A phenylalanine on a strand sat at the center of this site, flanked by a glutamate and a proline. The target was a thiamine-binding protein domain-containing protein from Cellvibrionales, possibly just one domain of it.

Target sequence: MQVTIDVSMYPFDKEFKAPIKKFISKINLHKDLEIETFPTSTVVQGDYWEAMEAIKDTISLCNDPPEKAVYVLKVIPDYEAM

Starting antibody Fv: VH: QVQLVQSGAEVKKPGSSVKVSCKASGGIFRDDKYSWVRQAPGQGLEWMGWILPYLDLTNYAQKFQGRVIITADESSNTAYMELNSLKSEDTAVYYCAKIYHTVNLYTGEVDGNYFDIWGQGTMVTVSS VL: DIVLTQTPLSLPVSLGDQASISCRSSQSLRRRRGDRRLHWYLQKPGQSPKLLIYKASDRASGVPDRFSGSGSGTDFTLKISRVEAEDLGVYFCSQSYNPKLYTFGAGTKLELK

Predicted starting complex, target first:
């Protein structure tokens, strides 16, 4: 199943750029996914299980060491945004 | 309407570096991606990389990885491209260009991804 | 890398002629949504490039309707119904199918006979 996931990340820290760039850097290591970054979000497109695993693993990586942030996911099954 | 104004022509020796500026006006600088594209004399166009100023996020073409540094200064609405270890084949006109690239908040639909506004170009000549 | 091959490389015309420029991609530029990620730029003599056509067929702001673009997934055409002096210059196709690497065709020079 194909999926599009729009991921918005809201770090609690006023120095928000570094945590967001870390997320972007790590999610982009997943070469089987199509990933594009905008000011407001990163759009991830590909196989459902691969996309969800990538996001799950990237959030975990970005929280080590802990980094308080809100992640808002819009998950659109059977849809190609790109 | 966005306008892009670049710094003046430069003459450089091999092995040196050049830093070209691109001042944007008429838009929200931090929200757009700014790209650098070069054109050797009598040749075609070659993309070098882009920056998203809001995040200081860069993406470089593999050919220029390690030699190019693209930066942005939000306080002056100016993007910069620095090319190091210059060689004679780096003689070219260097353009900055704004990328039109958007996402729809309801559908996640991505639109655009093309160079909608170009600067006037900056000639960089590398010679002994 | 996605290679774009433009033909012809030089296109001599008389004013008032119809002109046709081809851009062929090494792979399909059509997304499953139907979008075609091919764009056309015109570089007039001594000027920077300017956007002419985006997404294969959509005219940029201020571009006259004598310019039209068409194409399938790999084969794209730019047509000028009646060439005017202001249309002279080099036409480049470009792809954004791969958002991590933009590539251009080699260009087609539209020039007077």
């Amino acid at each position: 199943m194909q999926v599009t996931i729009d991921v918005s990340m809201y770090p609690f820290d006023k120095e928000f750029k570094a945590p967001i760039k870390k997320f972007i850097s790590k999610i982009n290591l997943h070469k089987d996914l199509e990933i594009e970054t905008f000011p407001t979000s990163t759009v991830v497109q590909g196989d459902y299980w691969e996309a969800m695993e990538a996001i799950k693993d990237t959030i975990s990586l970005c929280n080590d060491p802990p980094e308080k942030a809100v992640y808002v996911l819009k998950v659109i099954p059977d849809y190609e945004a790109m | 309407q966005v306008q892009l104004v670049q710094s003046g022509a430069e003459v450089k020796k091999p092995g040196s570096s050049v830093k070209v500026s691109c001042k944007a006006s008429g838009g929200i600088f931090r929200d757009d991606k700014y790209s650098w594209v070069r054109q050797a004399p009598g040749q075609g166009l070659e993309w070098m990389g882009w920056i998203l100023p809001y995040l200081d996020l860069t993406n470089y073409a593999q050919k220029f990885q390690g030699r190019v540094i693209i930066t942005a200064d939000e306080s002056s609405n100016t993007a910069y491209m620095e090319l190091n270890s210059l060689k004679s084949e780096d003689t070219a006109v260097y353009y900055c260009a704004k990328i039109y690239h958007t996402v729809n908040l309801y559908t996640g639909e991505v639109d655009g991804n093309y160079f909608d506004i170009w600067g006037q170009g900056t000639m960089v000549t590398v010679s002994s | 890398d996605i290679v774009l091959t433009q033909t012809p490389l030089s296109l001599p015309v008389s004013l008032g002629d119809q002109a046709s420029i081809s851009c062929r991609s090494s792979q399909s530029l059509r997304r499953r949504r139907g979008d075609r990620r091919l764009h056309w730029y015109l570089q007039k003599p001594g000027q920077s490039p300017k956007l002419l056509i985006y997404k294969a067929s959509d005219r940029a702001s201020g571009v006259p309707d004598r310019f039209s673009g068409s194409g399938s997934g790999t084969d794209f055409t730019l047509k000028i119904s009646r060439v005017e002096a202001e249309d002279l210059g080099v036409y480049f196709c470009s792809q954004s199918y791969n958002p991590k690497l933009y590539t251009f065709g080699a260009g087609t020079k539209l020039e007077l006979k």

Binder residues are marked HC (heavy chain) or LC (light chain) and numbered sequentially along each chain; unmarked residues, such as that phenylalanine, F38, are the target's. Every structure and binding effect here was computed, not measured. Each mutant was built on the best design so far, the incumbent, and compared with it.

## Mutant 1

HC D31F in CDR-H1 with HC H101D in CDR-H3 was disfavored by the calculation. The phenylalanine packed against P39, but the aspartate replaced a hydrogen bond to E36 with a nearby negative charge. That repulsion probably outweighed the added packing.

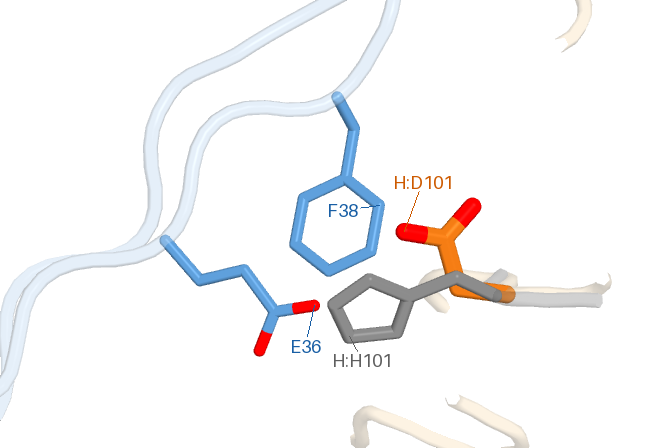
HC H101D, with the old side chain gray, the new one orange, and target E36 and F38 blue. These views use one predicted model apiece and draw its polar contacts as dashes; some don't hold up in repeat predictions, and the text doesn't count them.

## Mutant 2

HC D31G with LC R33K in CDR-L1 left predicted binding essentially unchanged. HC 31 only grazed P39 either way. The lysine lost the arginine's contacts with A81, but LC R32 took over the hydrogen bond to its backbone, perhaps compensating.

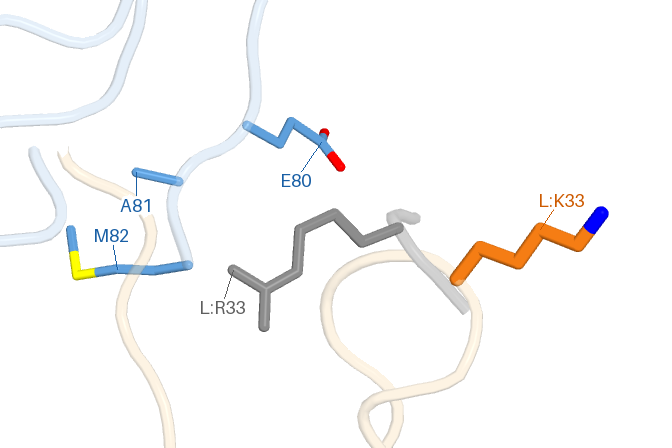
LC R33K beside target E80, A81 and M82.

## Mutant 3

HC Y54V and HC D56E, both in CDR-H2, scored about level with the incumbent. Valine gave up F16 and the backbone hydrogen bond to K17 but still rested on P39, while glutamate preserved the salt bridge to K17.

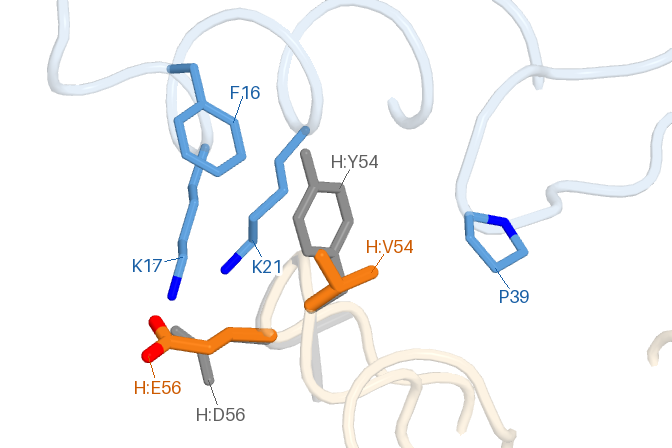
HC Y54V and HC D56E with target F16, K17, K21 and P39.

## Mutant 4

The calculation was indifferent to HC P53D in CDR-H2 with HC H101R. The proline had hardly reached the target. Arginine stayed against F38, formed a salt bridge with E36 and hydrogen-bonded to the T37 backbone, gains possibly offset by lost CDR-H2 packing on F16 and P39.

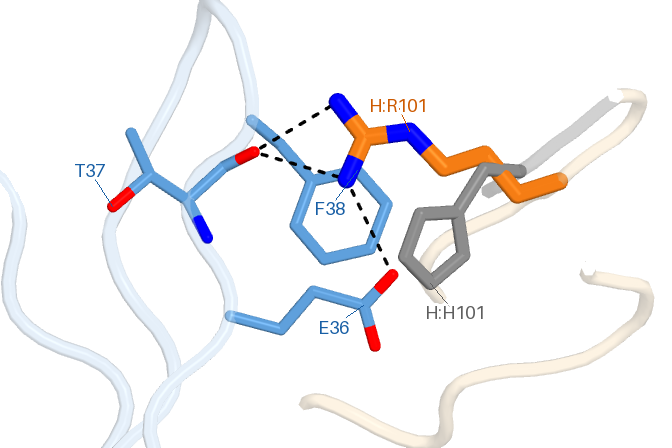
HC H101R with target E36, T37 and F38.

## Mutant 5

HC G108F in CDR-H3 with LC P99Y in CDR-L3 reduced predicted binding. Both rings added packing, the phenylalanine on D6, K74 and I76, and the tyrosine on F38 and M82. However, hydrogen bonds from HC K33 to T37, HC H101 to E36 and HC L105 to K74 disappeared, suggesting that the bulk displaced neighbors.

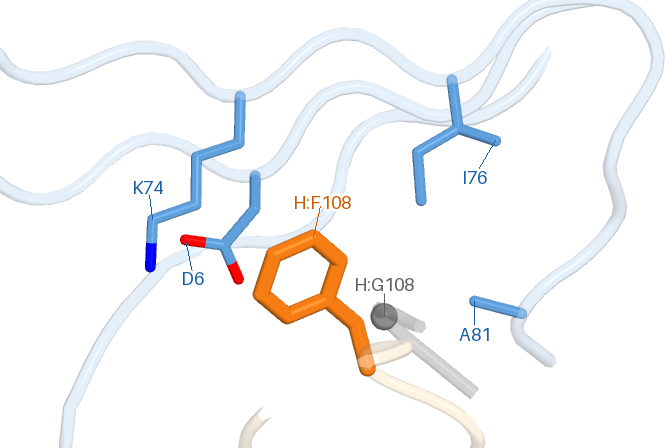
HC G108F among target D6, K74, I76 and A81.

## Mutant 6

HC Y54R with HC N113Y in CDR-H3 was inferior by the score. Arginine retained P39 but lost F16 and K17. The new tyrosine lay against E36 and F38, where it may have crowded HC H101, whose hydrogen bond to E36 again broke.

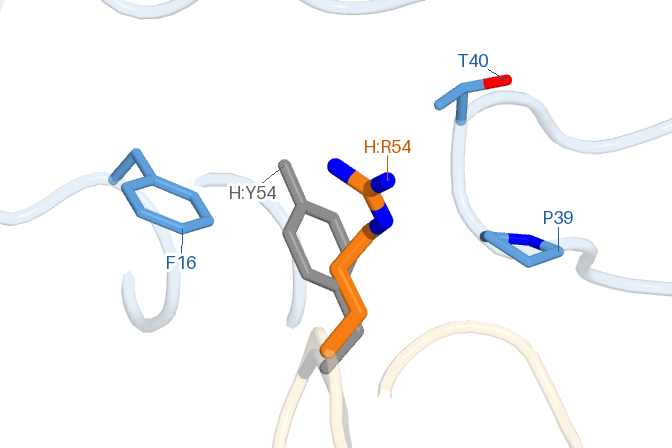
HC Y54R near target F16, P39 and T40.

## Mutant 7

Pairing HC G108F with LC R37N in CDR-L1 made little difference to the score. The phenylalanine packed as before and HC L105 again lost its bond to K74, while asparagine gave up only a marginal contact with M82. This cast suspicion on LC P99Y in mutant 5, without isolating it.

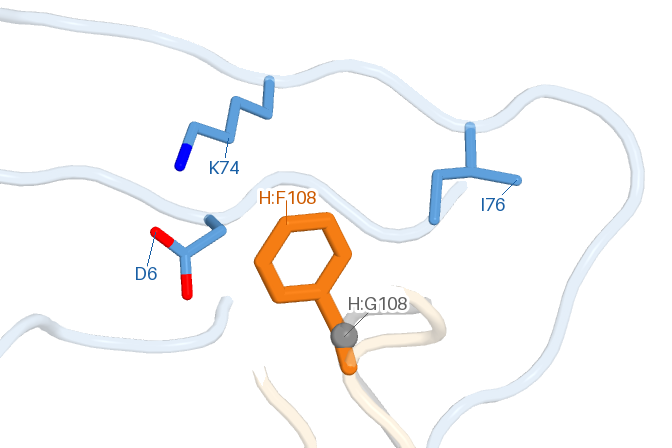
HC G108F with target D6, K74 and I76.

## Mutant 8

With LC K100Q alone, in CDR-L3, predicted binding held steady. Lysine's hydrogen bonds to N28 and the I35 backbone were lost, as was that from HC K33 to T37. Either they mattered little or a new backbone bond between LC R32 and M82 compensated.

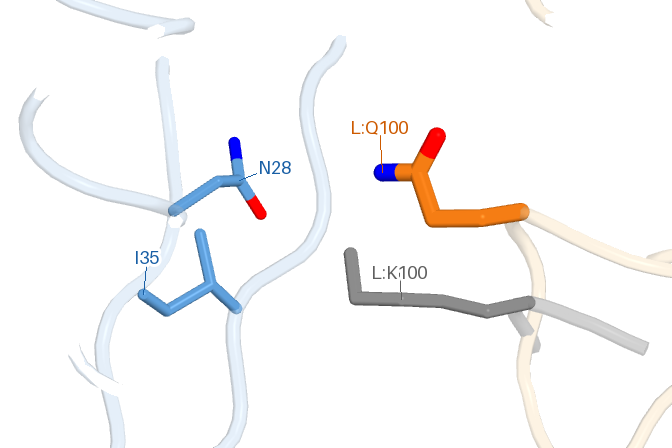
LC K100Q near target N28 and I35.

## Mutant 9

HC L105P and HC E109D, in CDR-H3, were neither favored nor disfavored. Proline kept the hydrogen bond to K74, which used the binder's backbone. Aspartate packed against Y79 and hydrogen-bonded to it, but these added contacts brought no evident benefit.

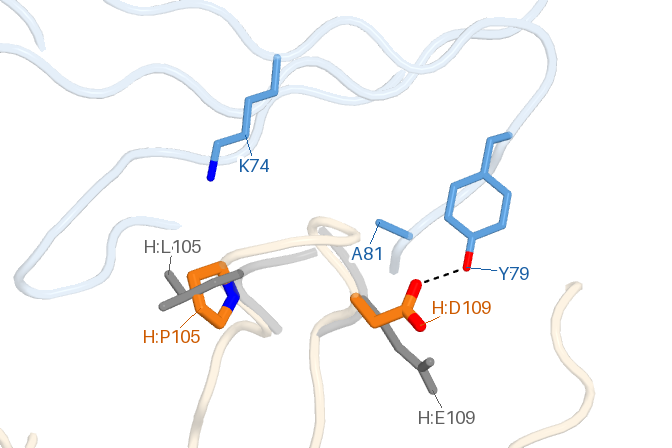
HC E109D and HC L105P with target K74, Y79 and A81.

## Mutant 10

For HC Y54E with HC D56W, predicted binding was reduced. Glutamate lost the packing on F16, and tryptophan removed the salt bridge to K17. Since mutant 3 had tolerated losing F16, replacing the acid beside K17 and K21 seemed the likelier cause.

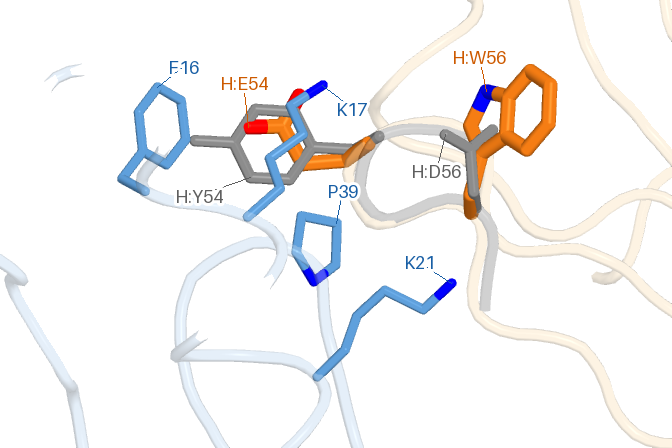
HC Y54E and HC D56W with target F16, K17, K21 and P39.

## Mutant 11

HC V103R in CDR-H3 with LC R32G in CDR-L1 was superior by the score and replaced the starting design as incumbent. Valine had only packed against F38; arginine kept that contact while adding a salt bridge to D6 and hydrogen bonds to T40 and S41. Glycine surrendered a salt bridge to E80. The arginine's long stem and charged tip plausibly suited this mixed surface, though neither mutation was tested alone.

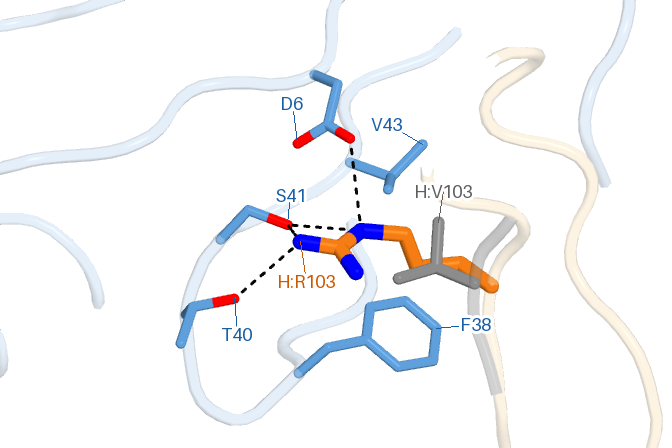
HC V103R among target D6, F38, T40, S41 and V43.

## Mutant 12

LC R37H roughly tied with the new incumbent in the calculation. The arginine had only skimmed E36 and M82, so little was apparently lost when histidine made no lasting contact.

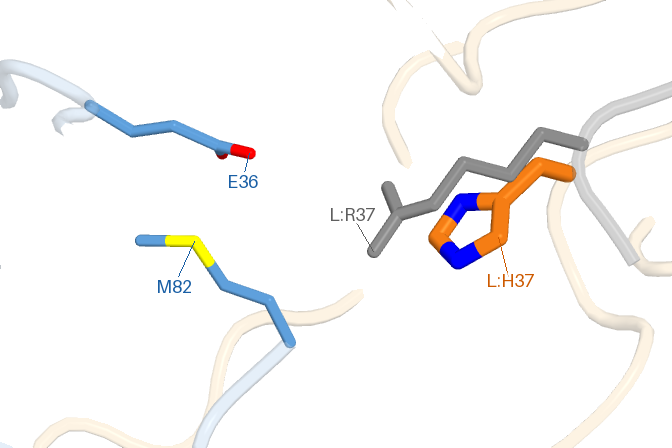
LC R37H near target E36 and M82.

## Mutant 13

LC R33N improved predicted binding and was carried forward. Asparagine kept the hydrogen bond to the A81 backbone and exchanged contacts with E80 for packing on A81 and M82. Elsewhere, HC R103 reached V43 and HC E109 bonded to Y79. A compact polar group seemed to fit the target's C-terminal end better.

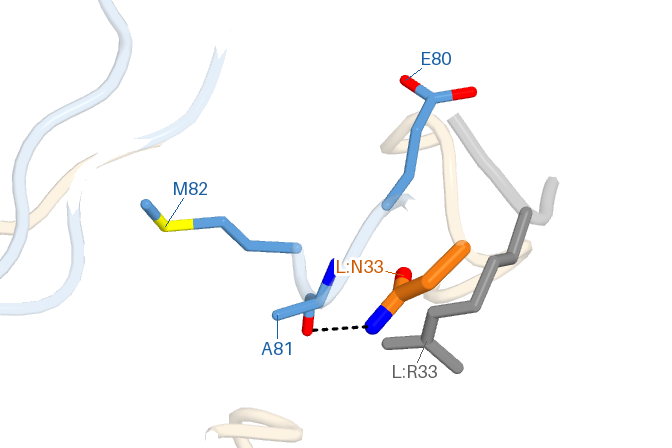
LC R33N beside target E80, A81 and M82.

## Mutant 14

HC Y54K with HC G108A was favored by the calculation and became the incumbent. Lysine held P39 but released F16. Alanine's methyl group packed against D6 and V43, where glycine had made little contact, and the HC T107 backbone gained a hydrogen bond to Y79. Filling a small gap may have helped, but the mutations were not separated.

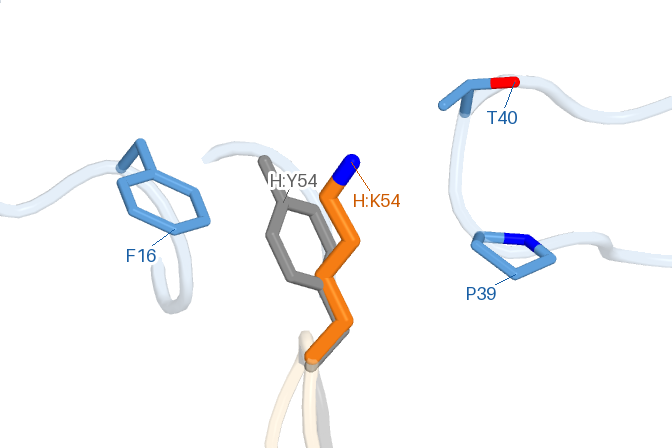
HC Y54K near target F16, P39 and T40.

## Mutant 15

The reversions HC K54Y and LC N33R were together inferior by the score. Tyrosine recovered F16, while arginine traded asparagine's bond to A81 and its packing for a backbone bond to M82. The result agreed with the preference for asparagine in mutant 13.

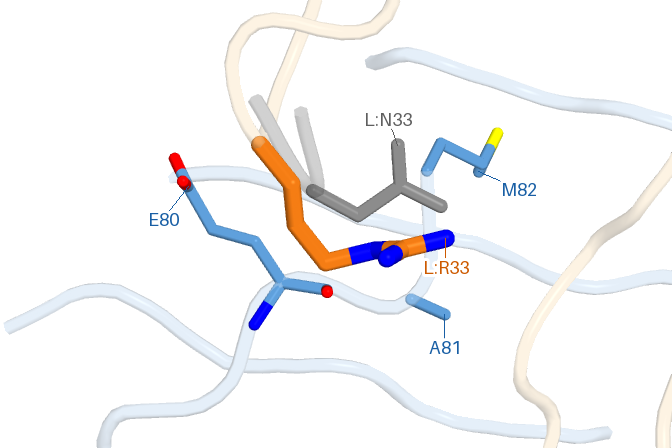
LC N33R beside target E80, A81 and M82.

## Mutant 16

HC L52A in CDR-H2 with HC T107F in CDR-H3 sharply reduced predicted binding. Alanine no longer reached P39, and phenylalanine found little packing while the hydrogen bonds from HC 107 and HC E109 to Y79 vanished. Weakening separate patches at once might explain the size of the drop.

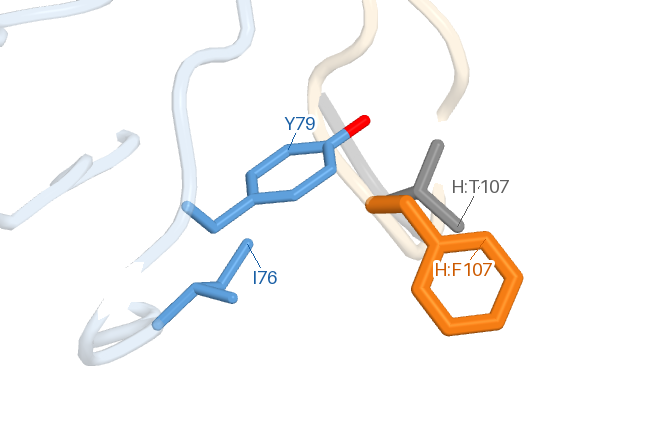
HC T107F near target I76 and Y79.

## Mutant 17

HC P53T left the score about where it was. Neither side chain engaged the target appreciably, and K17 swapped its salt bridge from framework HC E74 to HC D56.

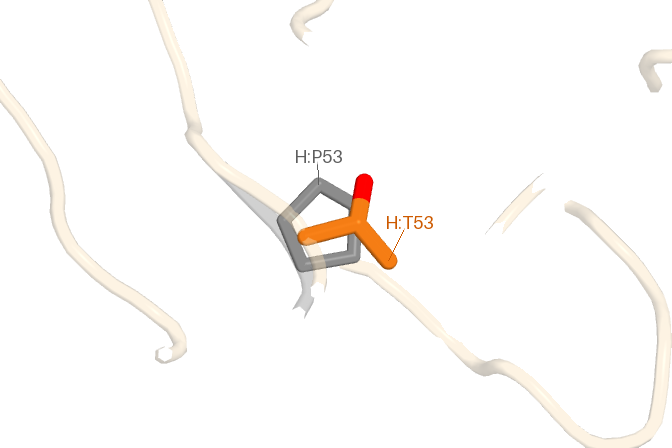
HC P53T, with no target residue close enough to be drawn.

## The resulting design

Mutant 14 was the best overall, far superior to the start by the score and with a confidently predicted interface. It carried HC Y54K, HC V103R, HC G108A, LC R32G and LC R33N.

Final sequence: VH: QVQLVQSGAEVKKPGSSVKVSCKASGGIFRDDKYSWVRQAPGQGLEWMGWILPKLDLTNYAQKFQGRVIITADESSNTAYMELNSLKSEDTAVYYCAKIYHTRNLYTAEVDGNYFDIWGQGTMVTVSS VL: DIVLTQTPLSLPVSLGDQASISCRSSQSLRRGNGDRRLHWYLQKPGQSPKLLIYKASDRASGVPDRFSGSGSGTDFTLKISRVEAEDLGVYFCSQSYNPKLYTFGAGTKLELK

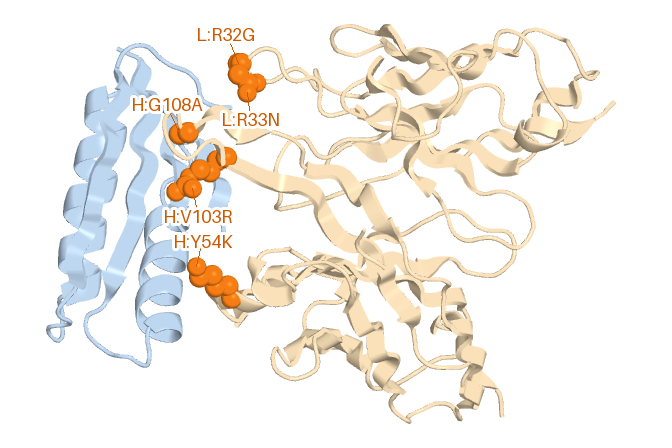
The final complex, with the target pale blue, the binder pale orange and the mutated side chains as orange spheres.

The predictions favored a CDR-H3 gathered around F38, with a hydrogen-bond donor at HC 101 facing E36, arginine at HC 103 reaching D6, T40 and S41, and alanine at HC 108. HC V110, never varied, supplied nonpolar packing. In CDR-L1, glycine at LC 32 and asparagine at LC 33 suited A81 and M82. In CDR-H2, the preferred design had leucine at HC 52 and lysine at HC 54 against P39, and an acid at HC 56; an aromatic contact with F16 appeared dispensable.

The calculation disfavored designs that put an acid beside E36, tyrosine at LC 99 or HC 113, or tryptophan at HC 56, and especially the one that trimmed HC L52 while enlarging HC T107. Each of these warnings came from paired mutations, and among the gains only LC R33N was isolated.